Client: The target is the DUF2789 domain-containing protein from Pseudomonadota. HC and LC are the antibody's heavy and light variable chains, each numbered sequentially.
Target sequence: MDTTPHSMETLFAQLGLPNDLPSIERFIATCGHLDNGLPLHEARFWTPAQAAFLRDAVTQDADWAETVDALNTRLHARPRTA
Starting design: VH: EVQLQQSGPVLVKPGASVKISCKASGYTFTSQNIHWVRQSNGKSLEWIGRIFPETDITSYKHNFKDKASLTVDKSSSTAYMELHSLTSEDSAVYYCARNNLDYWGQGTTLTVSS VL: QAVVTQESALTTSPGETVTLTCRSSTGIMSLITGANWVQEKPDHLFTGLIAGTESRVPGVPARFSGSLIGDKAALTITGAQTEDEAIYFCALQSGDGAVFGGGTKLTVL

The predicted pose of the binder on its target:
């Protein structure tokens, strides 16, 4: 049983990516606006290992699923009229 | 303070295996990758691989997949790299470093000599 | 596979501003990579300076900054000091791991 909370920082570490806040925000700003029907793990910028992790995390348990779903939401978000 | 403390220098004969340790302190060990890097004679740095302690998931540079095995012991906050089938070409200083390469161990000198 | 290129050597003087660069052979710095800057001082002392292209590691002096300039990552030392004489490595980190440049020897005279 892992009791460590998952966060964007730990998710990006799991993905092998820079996990400081500015780097996470840059990734989202640059890679975001995924087409509405595109599953997160099918985005072309993932490595095969990253894609497999993201696919399995959604289907396997709650430990990662909430954090991955939050990333999915952020990457599918569209600019809002202010 | 974040510290990564590595095991001491190692002298071995060709064909041997060695296990290098990297004990972490000053942060939540399971929240960051440990990367392994070597610096060979001639000053270049080579990335060997990484392990994420929370999940034990590893990734290796292709030419190190059969050379290195990365593990962790969460209870002691220690990462390990085992190097197999050593040759003189593996003589180098080996480092552990945290994700984003922000904190580094002091290095472990490996000498492979007949 | 990417090759990371840095200046082999640069010379500056105390108080001067100097910029070191890091370029990927695959072109524009990828949006899924980050450039980490690491300082090597004598006796194999490695210290992280900049994480993820622009984030200064806690405790690193404010004179060190990271940025993107065109298609390169850059480390800028604003007001170089004699203790900044060192070798500086750029490492490009992505989901495929990290690739190091050859390092830039900075001399401060």
């Amino acid at each position: 049983m892992d009791t460590t909370p998952h966060s964007m920082e730990t998710l990006f570490a799991q993905l092998g990516l820079p996990n400081d806040l500015p780097s996470i925000e840059r990734f989202i700003a640059t890679c975001g606006h995924l087409d509405n029907g595109l599953p997160l793990h099918e985005a072309r910028f993932w490595t095969p290992a990253q894609a497999a992790f993201l696919r399995d995390a959604v289907t396997q348990d709650a430990d990662w699923a909430e954090t991955v779903d939050a990333l999915n939401t952020r990457l599918h978000a569209r600019p809002r009229t202010a | 303070e974040v510290q990564l403390q590595q095991s001491g220098p190692v002298l071995v004969k060709p064909g041997a295996s060695v296990k290098i340790s990297c004990k972490a302190s000053g942060y939540t060990f399971t929240s960051q990758n440990i990367h392994w890097v070597r610096q060979s004679n001639g000053k270049s740095l080579e990335w060997i691989g990484r392990i994420f302690p929370e999940t034990d998931i590893t990734s290796y540079k292709h030419n190190f997949k059969d050379k290195a095995s990365l593990t962790v012991d969460k209870s002691s906050s220690t990462a390990y790299m085992e190097l197999h089938s050593l040759t003189s070409e593996d003589s180098a200083v080996y480092y552990c470093a945290r994700n984003n390469l922000d904190y580094w161990g002091q290095g472990t000198t490996l000498t492979v000599s007949s | 596979q990417a090759v990371v290129t840095q200046e082999s050597a640069l010379t500056t003087s105390p108080g001067e501003t100097v910029t070191l660069t890091c370029r990927s052979s695959t072109g524009i710095m990828s949006l899924i990579t980050g450039a980490n800057w690491v300082q090597e001082k004598p006796d194999h002392l490695f210290t992280g300076l900049i994480a993820g292209t622009e984030s200064r590691v806690p405790g690193v002096p404010a004179r060190f900054s990271g940025s993107l300039i065109g298609d390169k990552a850059a480390l800028t030392i604003t007001g170089a000091q004699t203790e900044d004489e060192a070798i500086y490595f750029c490492a490009l980190q992505s989901g495929d791991g990290a690739v190091f440049g050859g390092g830039t020897k900075l001399t401060v005279l």
All structures and binding effects discussed here are computed predictions, not measurements. The first step makes three swaps: HC p.Arg50Asn in CDR-H2, HC p.Asn99Ile in CDR-H3 and LC p.Gly95His in CDR-L3. How does it fare?

Consultant: It is a poorer predicted binder than the starting design, which stays the best design so far. HC Arg50 hydrogen-bonds to the backbone of target Gln14 and lies against Gly16; Asn50 keeps only a hydrogen bond, to Gly16's backbone. HC Asn99 gives up hydrogen bonds to Asn19 and Leu17's backbone, and Ile99 instead rests on Leu17 and Pro18. LC His95 reaches target Phe45 as the whole pose shifts. Lost polar contacts may explain the drop, but the three swaps can't be separated here.

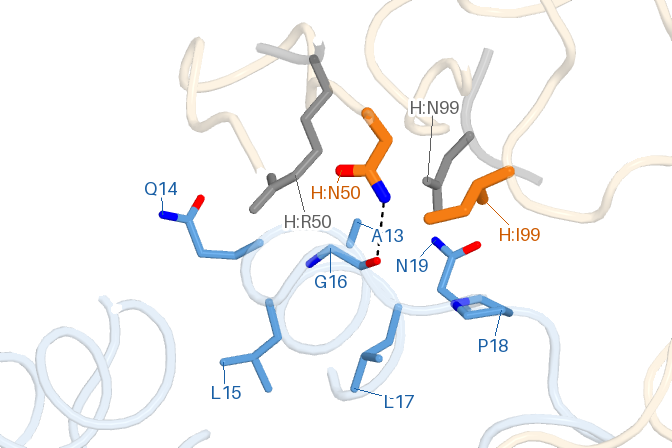
HC p.Arg50Asn and p.Asn99Ile, old side chains gray and new ones orange, beside target residues Ala13 to Asn19 in blue. The close-ups each come from a single predicted structure, whose polar contacts are dashed; the text goes by what most predictions agree on, which may be fewer bonds.

Client: The next step changes CDR-L2 alone, with LC p.Thr53His. Does the larger ring help?

Consultant: As a predicted binder it is about equal to the best design so far, which is kept. LC Thr53 only grazes target Arg26, whereas His53 lies against it. Elsewhere, HC Arg50 no longer rests on Gly16. The gain and the loss may roughly offset each other.

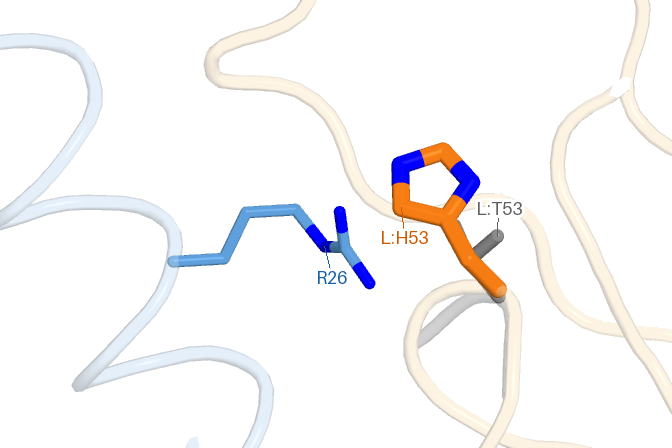
LC p.Thr53His beside target Arg26.

Client: Now HC p.Arg50Ser in CDR-H2, by itself. What happens?

Consultant: This swap makes a poorer predicted binder, so Arg50 stays. The short Ser50 has no steady contact with the target, losing both the hydrogen bond to Gln14's backbone and the contact with Gly16. HC Phe52 and Thr55 also let go of target Trp64, and HC Glu54 lets go of His6. Serine is probably too small to replace arginine here.

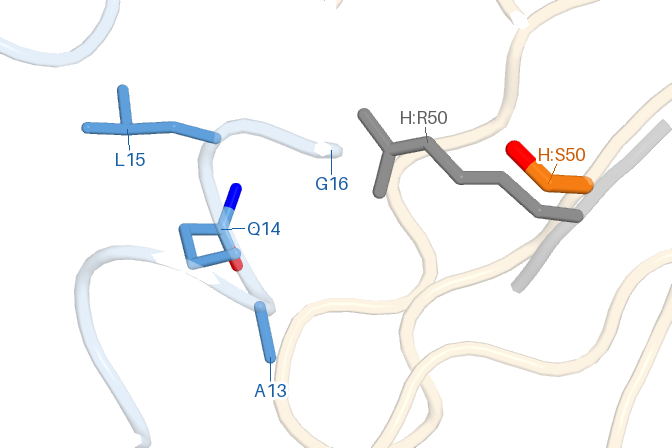
HC p.Arg50Ser beside target Ala13, Gln14, Leu15 and Gly16.

Client: Next comes LC p.Gly95Ser in CDR-L3, a very small change. Is it tolerated?

Consultant: No, it is a far poorer predicted binder, and the best design so far is unchanged. Gly95 makes only marginal contact with target Leu15, Gly16, Leu17, Thr47 and Gln50. With Ser95, the modelling gives no reliable placement, so there are no new contacts to interpret. One possibility is that this spot has little room for any side chain.

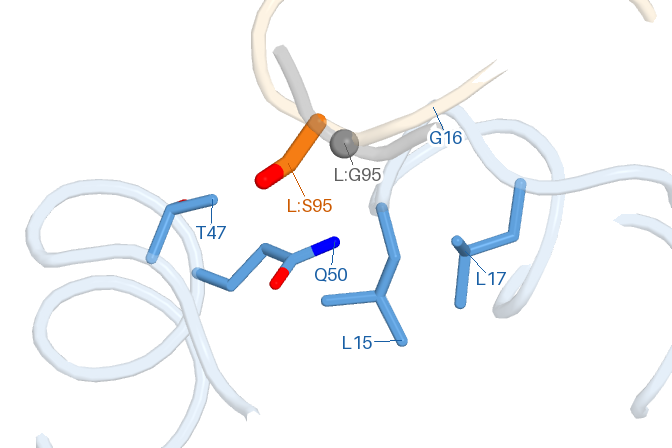
LC p.Gly95Ser, laid onto the earlier design's pose, with target Leu15, Gly16, Leu17, Thr47 and Gln50.

Client: Another step combines HC p.Arg50Ile in CDR-H2 with LC p.Leu31Lys and LC p.Gly34Asp in CDR-L1. And the outcome?

Consultant: The trio is a far poorer predicted binder, and none of it is carried forward. Before the swaps, HC Arg50 holds Gln14's backbone, LC Leu31 lies against target Thr30, and LC Gly34 just brushes Pro18. Afterwards the binding arrangement can't be modelled dependably. Isoleucine can't supply arginine's polar contact, which may contribute, but no single swap can be blamed.

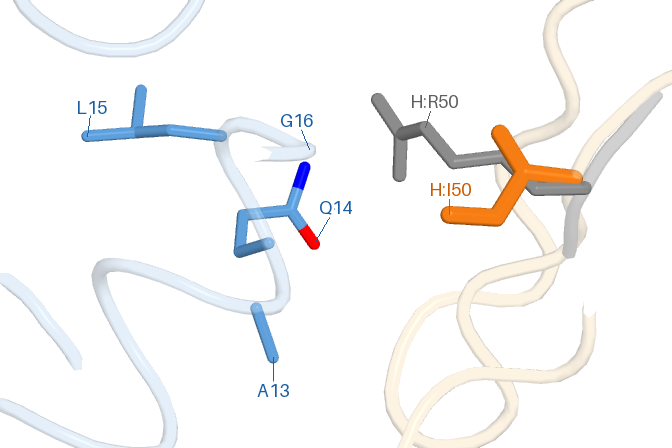
HC p.Arg50Ile, laid onto the earlier design's pose, with target Ala13, Gln14, Leu15 and Gly16.

Client: What about HC p.Asn99Phe in CDR-H3, on its own?

Consultant: It is a much poorer predicted binder, so Asn99 remains. That asparagine hydrogen-bonds to target Asn19 and to Leu17's backbone. For Phe99 the prediction settles on no trustworthy pose. A bulky, apolar ring can't make the side-chain hydrogen bonds that asparagine makes, which is a likely part of the problem.

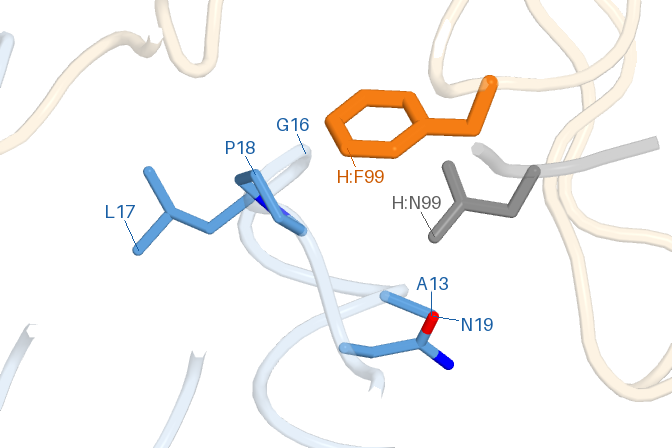
HC p.Asn99Phe beside target Ala13, Gly16, Leu17, Pro18 and Asn19.

Client: Back in CDR-L1, the step is LC p.Gly34Leu. Does it change the ranking?

Consultant: Yes, this is a better predicted binder and becomes the best design so far, carrying Leu34. Glycine hardly meets target Pro18, while leucine rests firmly against it. The cost is a hydrogen bond from LC Gly52's backbone to Arg26. Apolar leucine against apolar proline plausibly outweighs that loss.

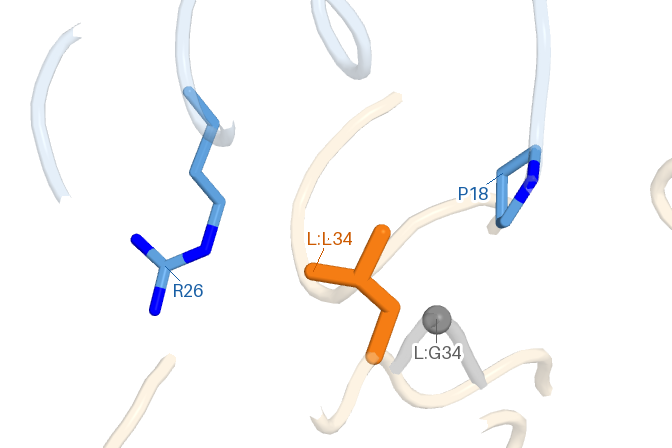
LC p.Gly34Leu beside target Pro18 and Arg26.

Client: Building on Leu34, the step is HC p.Glu54His in CDR-H2. How does that rank?

Consultant: Again a better predicted binder, so His54 joins Leu34 in the best design so far. Glu54 only lies against target His6. His54 hydrogen-bonds to Asp2 and His6 and also touches Thr4. Around it, HC Thr30 gains a hydrogen bond to Asp2, and HC Lys74 comes up against the same residue. Removing a negative charge near the acidic Asp2 probably helps.

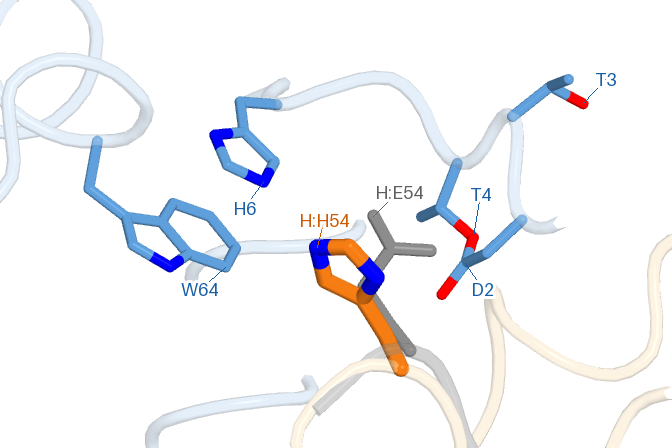
HC p.Glu54His beside target Asp2, Thr3, Thr4, His6 and Trp64.

Client: Then HC p.Ile57Leu, also in CDR-H2. Any difference?

Consultant: Hardly any: it is about as good a predicted binder as the best design so far, which keeps Ile57. Isoleucine is at the margin of target Gln14, and leucine makes fuller contact with it. The two side chains are similar in size and both apolar, which fits the flat result.

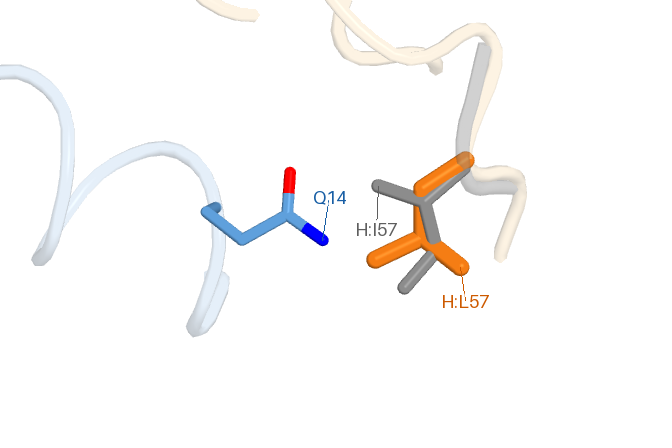
HC p.Ile57Leu beside target Gln14.

Client: The following step makes three light-chain swaps: LC p.Leu34Gly, which restores the original glycine, with LC p.Gly52Ser and LC p.Thr53His in CDR-L2. What is the verdict?

Consultant: Together they give a better predicted binder, and all three are carried forward with HC His54. Gly34 goes back to brushing Pro18, though LC Thr33 now rests on that proline. Ser52 hydrogen-bonds to target Asp20 and Ser23, where Gly52 had only slight contact, and His53 lies against Arg26. LC Ser55 loses its hydrogen bond to Asp20, and HC His54 its packing against His6. New polar contacts from Ser52 may drive the gain, but the set doesn't isolate it.

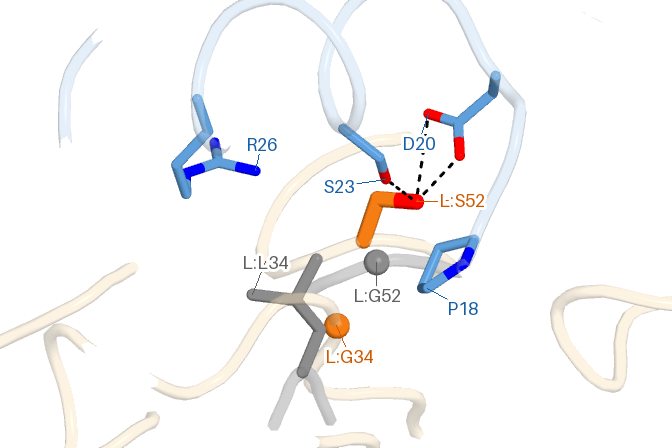
LC p.Leu34Gly and p.Gly52Ser beside target Pro18, Asp20, Ser23 and Arg26.

Client: With His53 now in place, the step is LC p.His53Met. Is histidine needed there?

Consultant: Apparently not, since methionine is about an equal predicted binder; the best design so far still keeps His53. Met53 has only a light touch on Arg26. Meanwhile LC Ile32 moves onto Arg26 and forms a backbone hydrogen bond to it, LC Met29 reaches Thr30, and LC Thr33 leaves Pro18. These neighbouring changes may balance out.

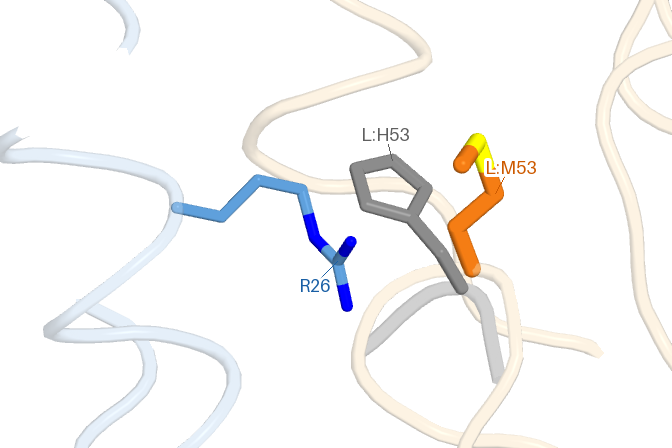
LC p.His53Met beside target Arg26.

Client: On the heavy chain, HC p.Thr30Ser in CDR-H1 removes one methyl group. Does that matter?

Consultant: It does in the prediction: this is a poorer predicted binder, and Thr30 stays. Both residues hydrogen-bond to target Asp2 and Thr4, but only threonine also packs against Asp2. LC Thr33 loses its contact with Pro18 too. The missing methyl is a plausible cause.

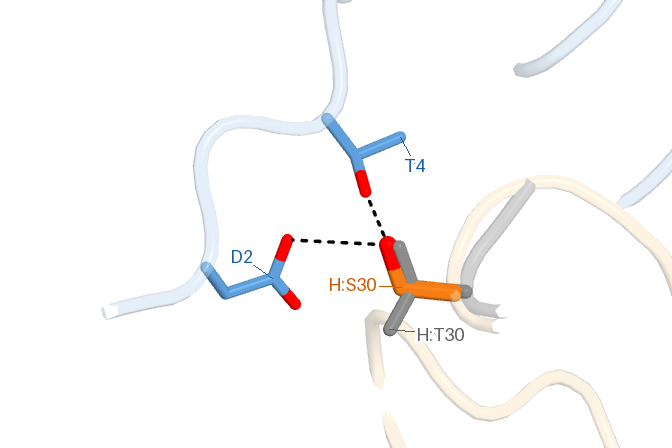
HC p.Thr30Ser beside target Asp2 and Thr4.

Client: Three light-chain swaps come next: LC p.Gly34Ala, LC p.Ser52His and LC p.Gly95Met. How do they do together?

Consultant: Far poorer as a predicted binder, so the best design so far stands. Ser52's hydrogen bonds to Asp20 and Ser23 are at stake, while Gly34 and Gly95 both make only faint contact. No dependable pose emerges for the variant. All three side chains are larger than those they replace, so crowding is possible, but the step can't say where.

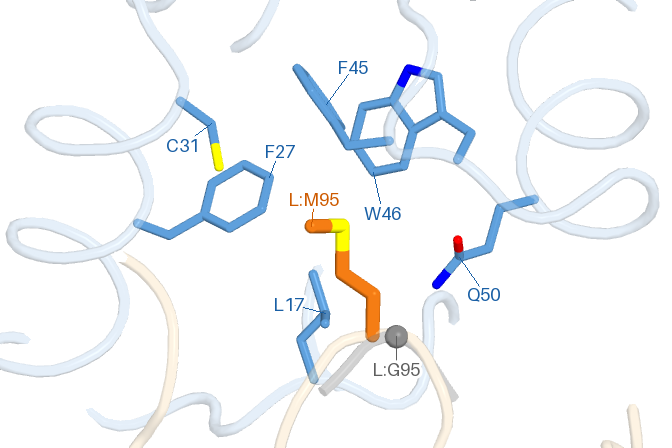
LC p.Gly95Met with target Leu17, Phe27, Cys31, Phe45, Trp46 and Gln50.

Client: Now HC p.Phe52Tyr in CDR-H2, HC p.Asn100Tyr in CDR-H3 and LC p.Ser55Asn in CDR-L2. Do the tyrosines help?

Consultant: The combination is a far poorer predicted binder and isn't adopted. Yet Tyr52 keeps Phe52's contacts with Thr10, Ala13 and Gln14, and Tyr100 adds contacts with Asn19 and Asp20 to those of Asn100. LC Asn55, like Ser55, is only marginal. Hydrogen bonds do vanish elsewhere: HC Thr30 to Thr4, HC Gln32 to Asn19 and HC His54 to His6. Even so, the contacts don't clearly explain so large a fall.

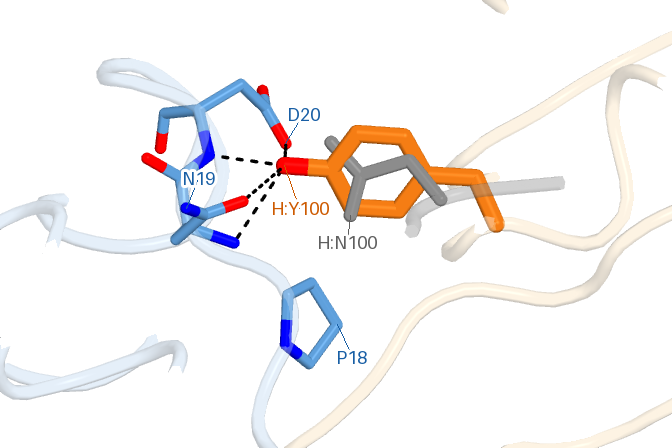
HC p.Asn100Tyr beside target Pro18, Asn19 and Asp20.

Client: And HC p.Asn33Leu in CDR-H1, HC p.His54Glu in CDR-H2 and LC p.Gly95Pro in CDR-L3?

Consultant: That set is also a far poorer predicted binder, and the best design so far is retained. Leu33 still touches target Ala13 but loses Asn33's hydrogen bond to its backbone. Glu54 puts a negative charge near Asp2 in place of His54's hydrogen bonds, and HC Thr30 loses its contacts with Asp2. Pro95 actually gains contact with Leu17, Thr47 and Gln50. Repulsion between like charges may contribute, though the swaps aren't separated.

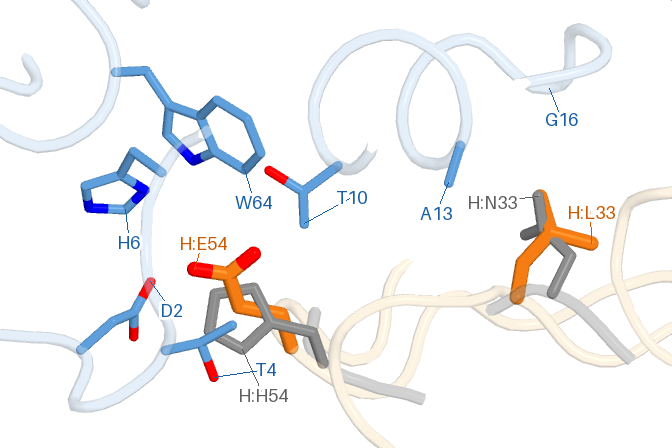
HC p.Asn33Leu and p.His54Glu beside target Asp2, Thr4, His6, Thr10, Ala13, Gly16 and Trp64.

Client: So which design comes out on top?

Consultant: The one with HC His54, LC Ser52 and LC His53, and with the original LC Gly34. It is a far better predicted binder than the starting design.
Final design: VH: EVQLQQSGPVLVKPGASVKISCKASGYTFTSQNIHWVRQSNGKSLEWIGRIFPHTDITSYKHNFKDKASLTVDKSSSTAYMELHSLTSEDSAVYYCARNNLDYWGQGTTLTVSS VL: QAVVTQESALTTSPGETVTLTCRSSTGIMSLITGANWVQEKPDHLFTGLIASHESRVPGVPARFSGSLIGDKAALTITGAQTEDEAIYFCALQSGDGAVFGGGTKLTVL

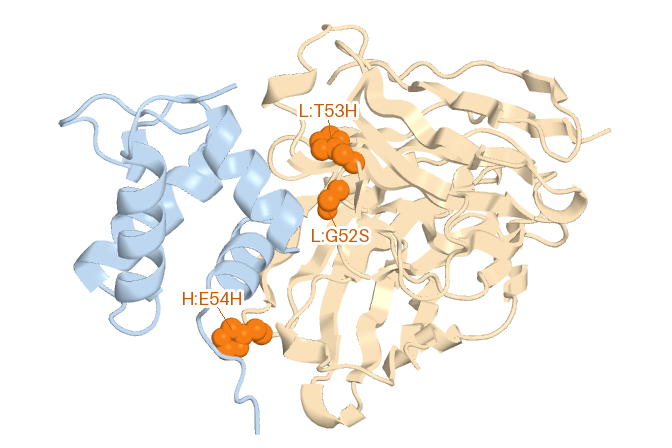
The whole final complex, target pale blue and binder pale orange, with the side chains that differ from the start as orange spheres.

Client: What does this target want from a binder, then?

Consultant: The predictions favor a polar heavy chain along the target's Ala13 to Asp20 stretch. HC Arg50 should stay, because serine alone is poorer and the sets with asparagine or isoleucine also fall. HC Asn99 does best as a hydrogen-bonding side chain: phenylalanine alone fails badly, and isoleucine appears only in a losing set. HC Asn33 and Asn100 also hold this stretch, but their swaps are tested only in combinations.

Near Asp2, they favor HC His54 over glutamate, and HC Thr30 over the smaller serine. An acidic residue at HC 54 is best avoided.

On the light chain, Ser52 suits the polar pair Asp20 and Ser23, though its benefit is never isolated. Position 53 is forgiving: threonine and histidine rank alike in one background, histidine and methionine in another. At position 34, leucine helps by itself, yet glycine works within the winning set. LC Gly95 is best left alone: serine by itself is far poorer, and every set replacing this glycine loses too.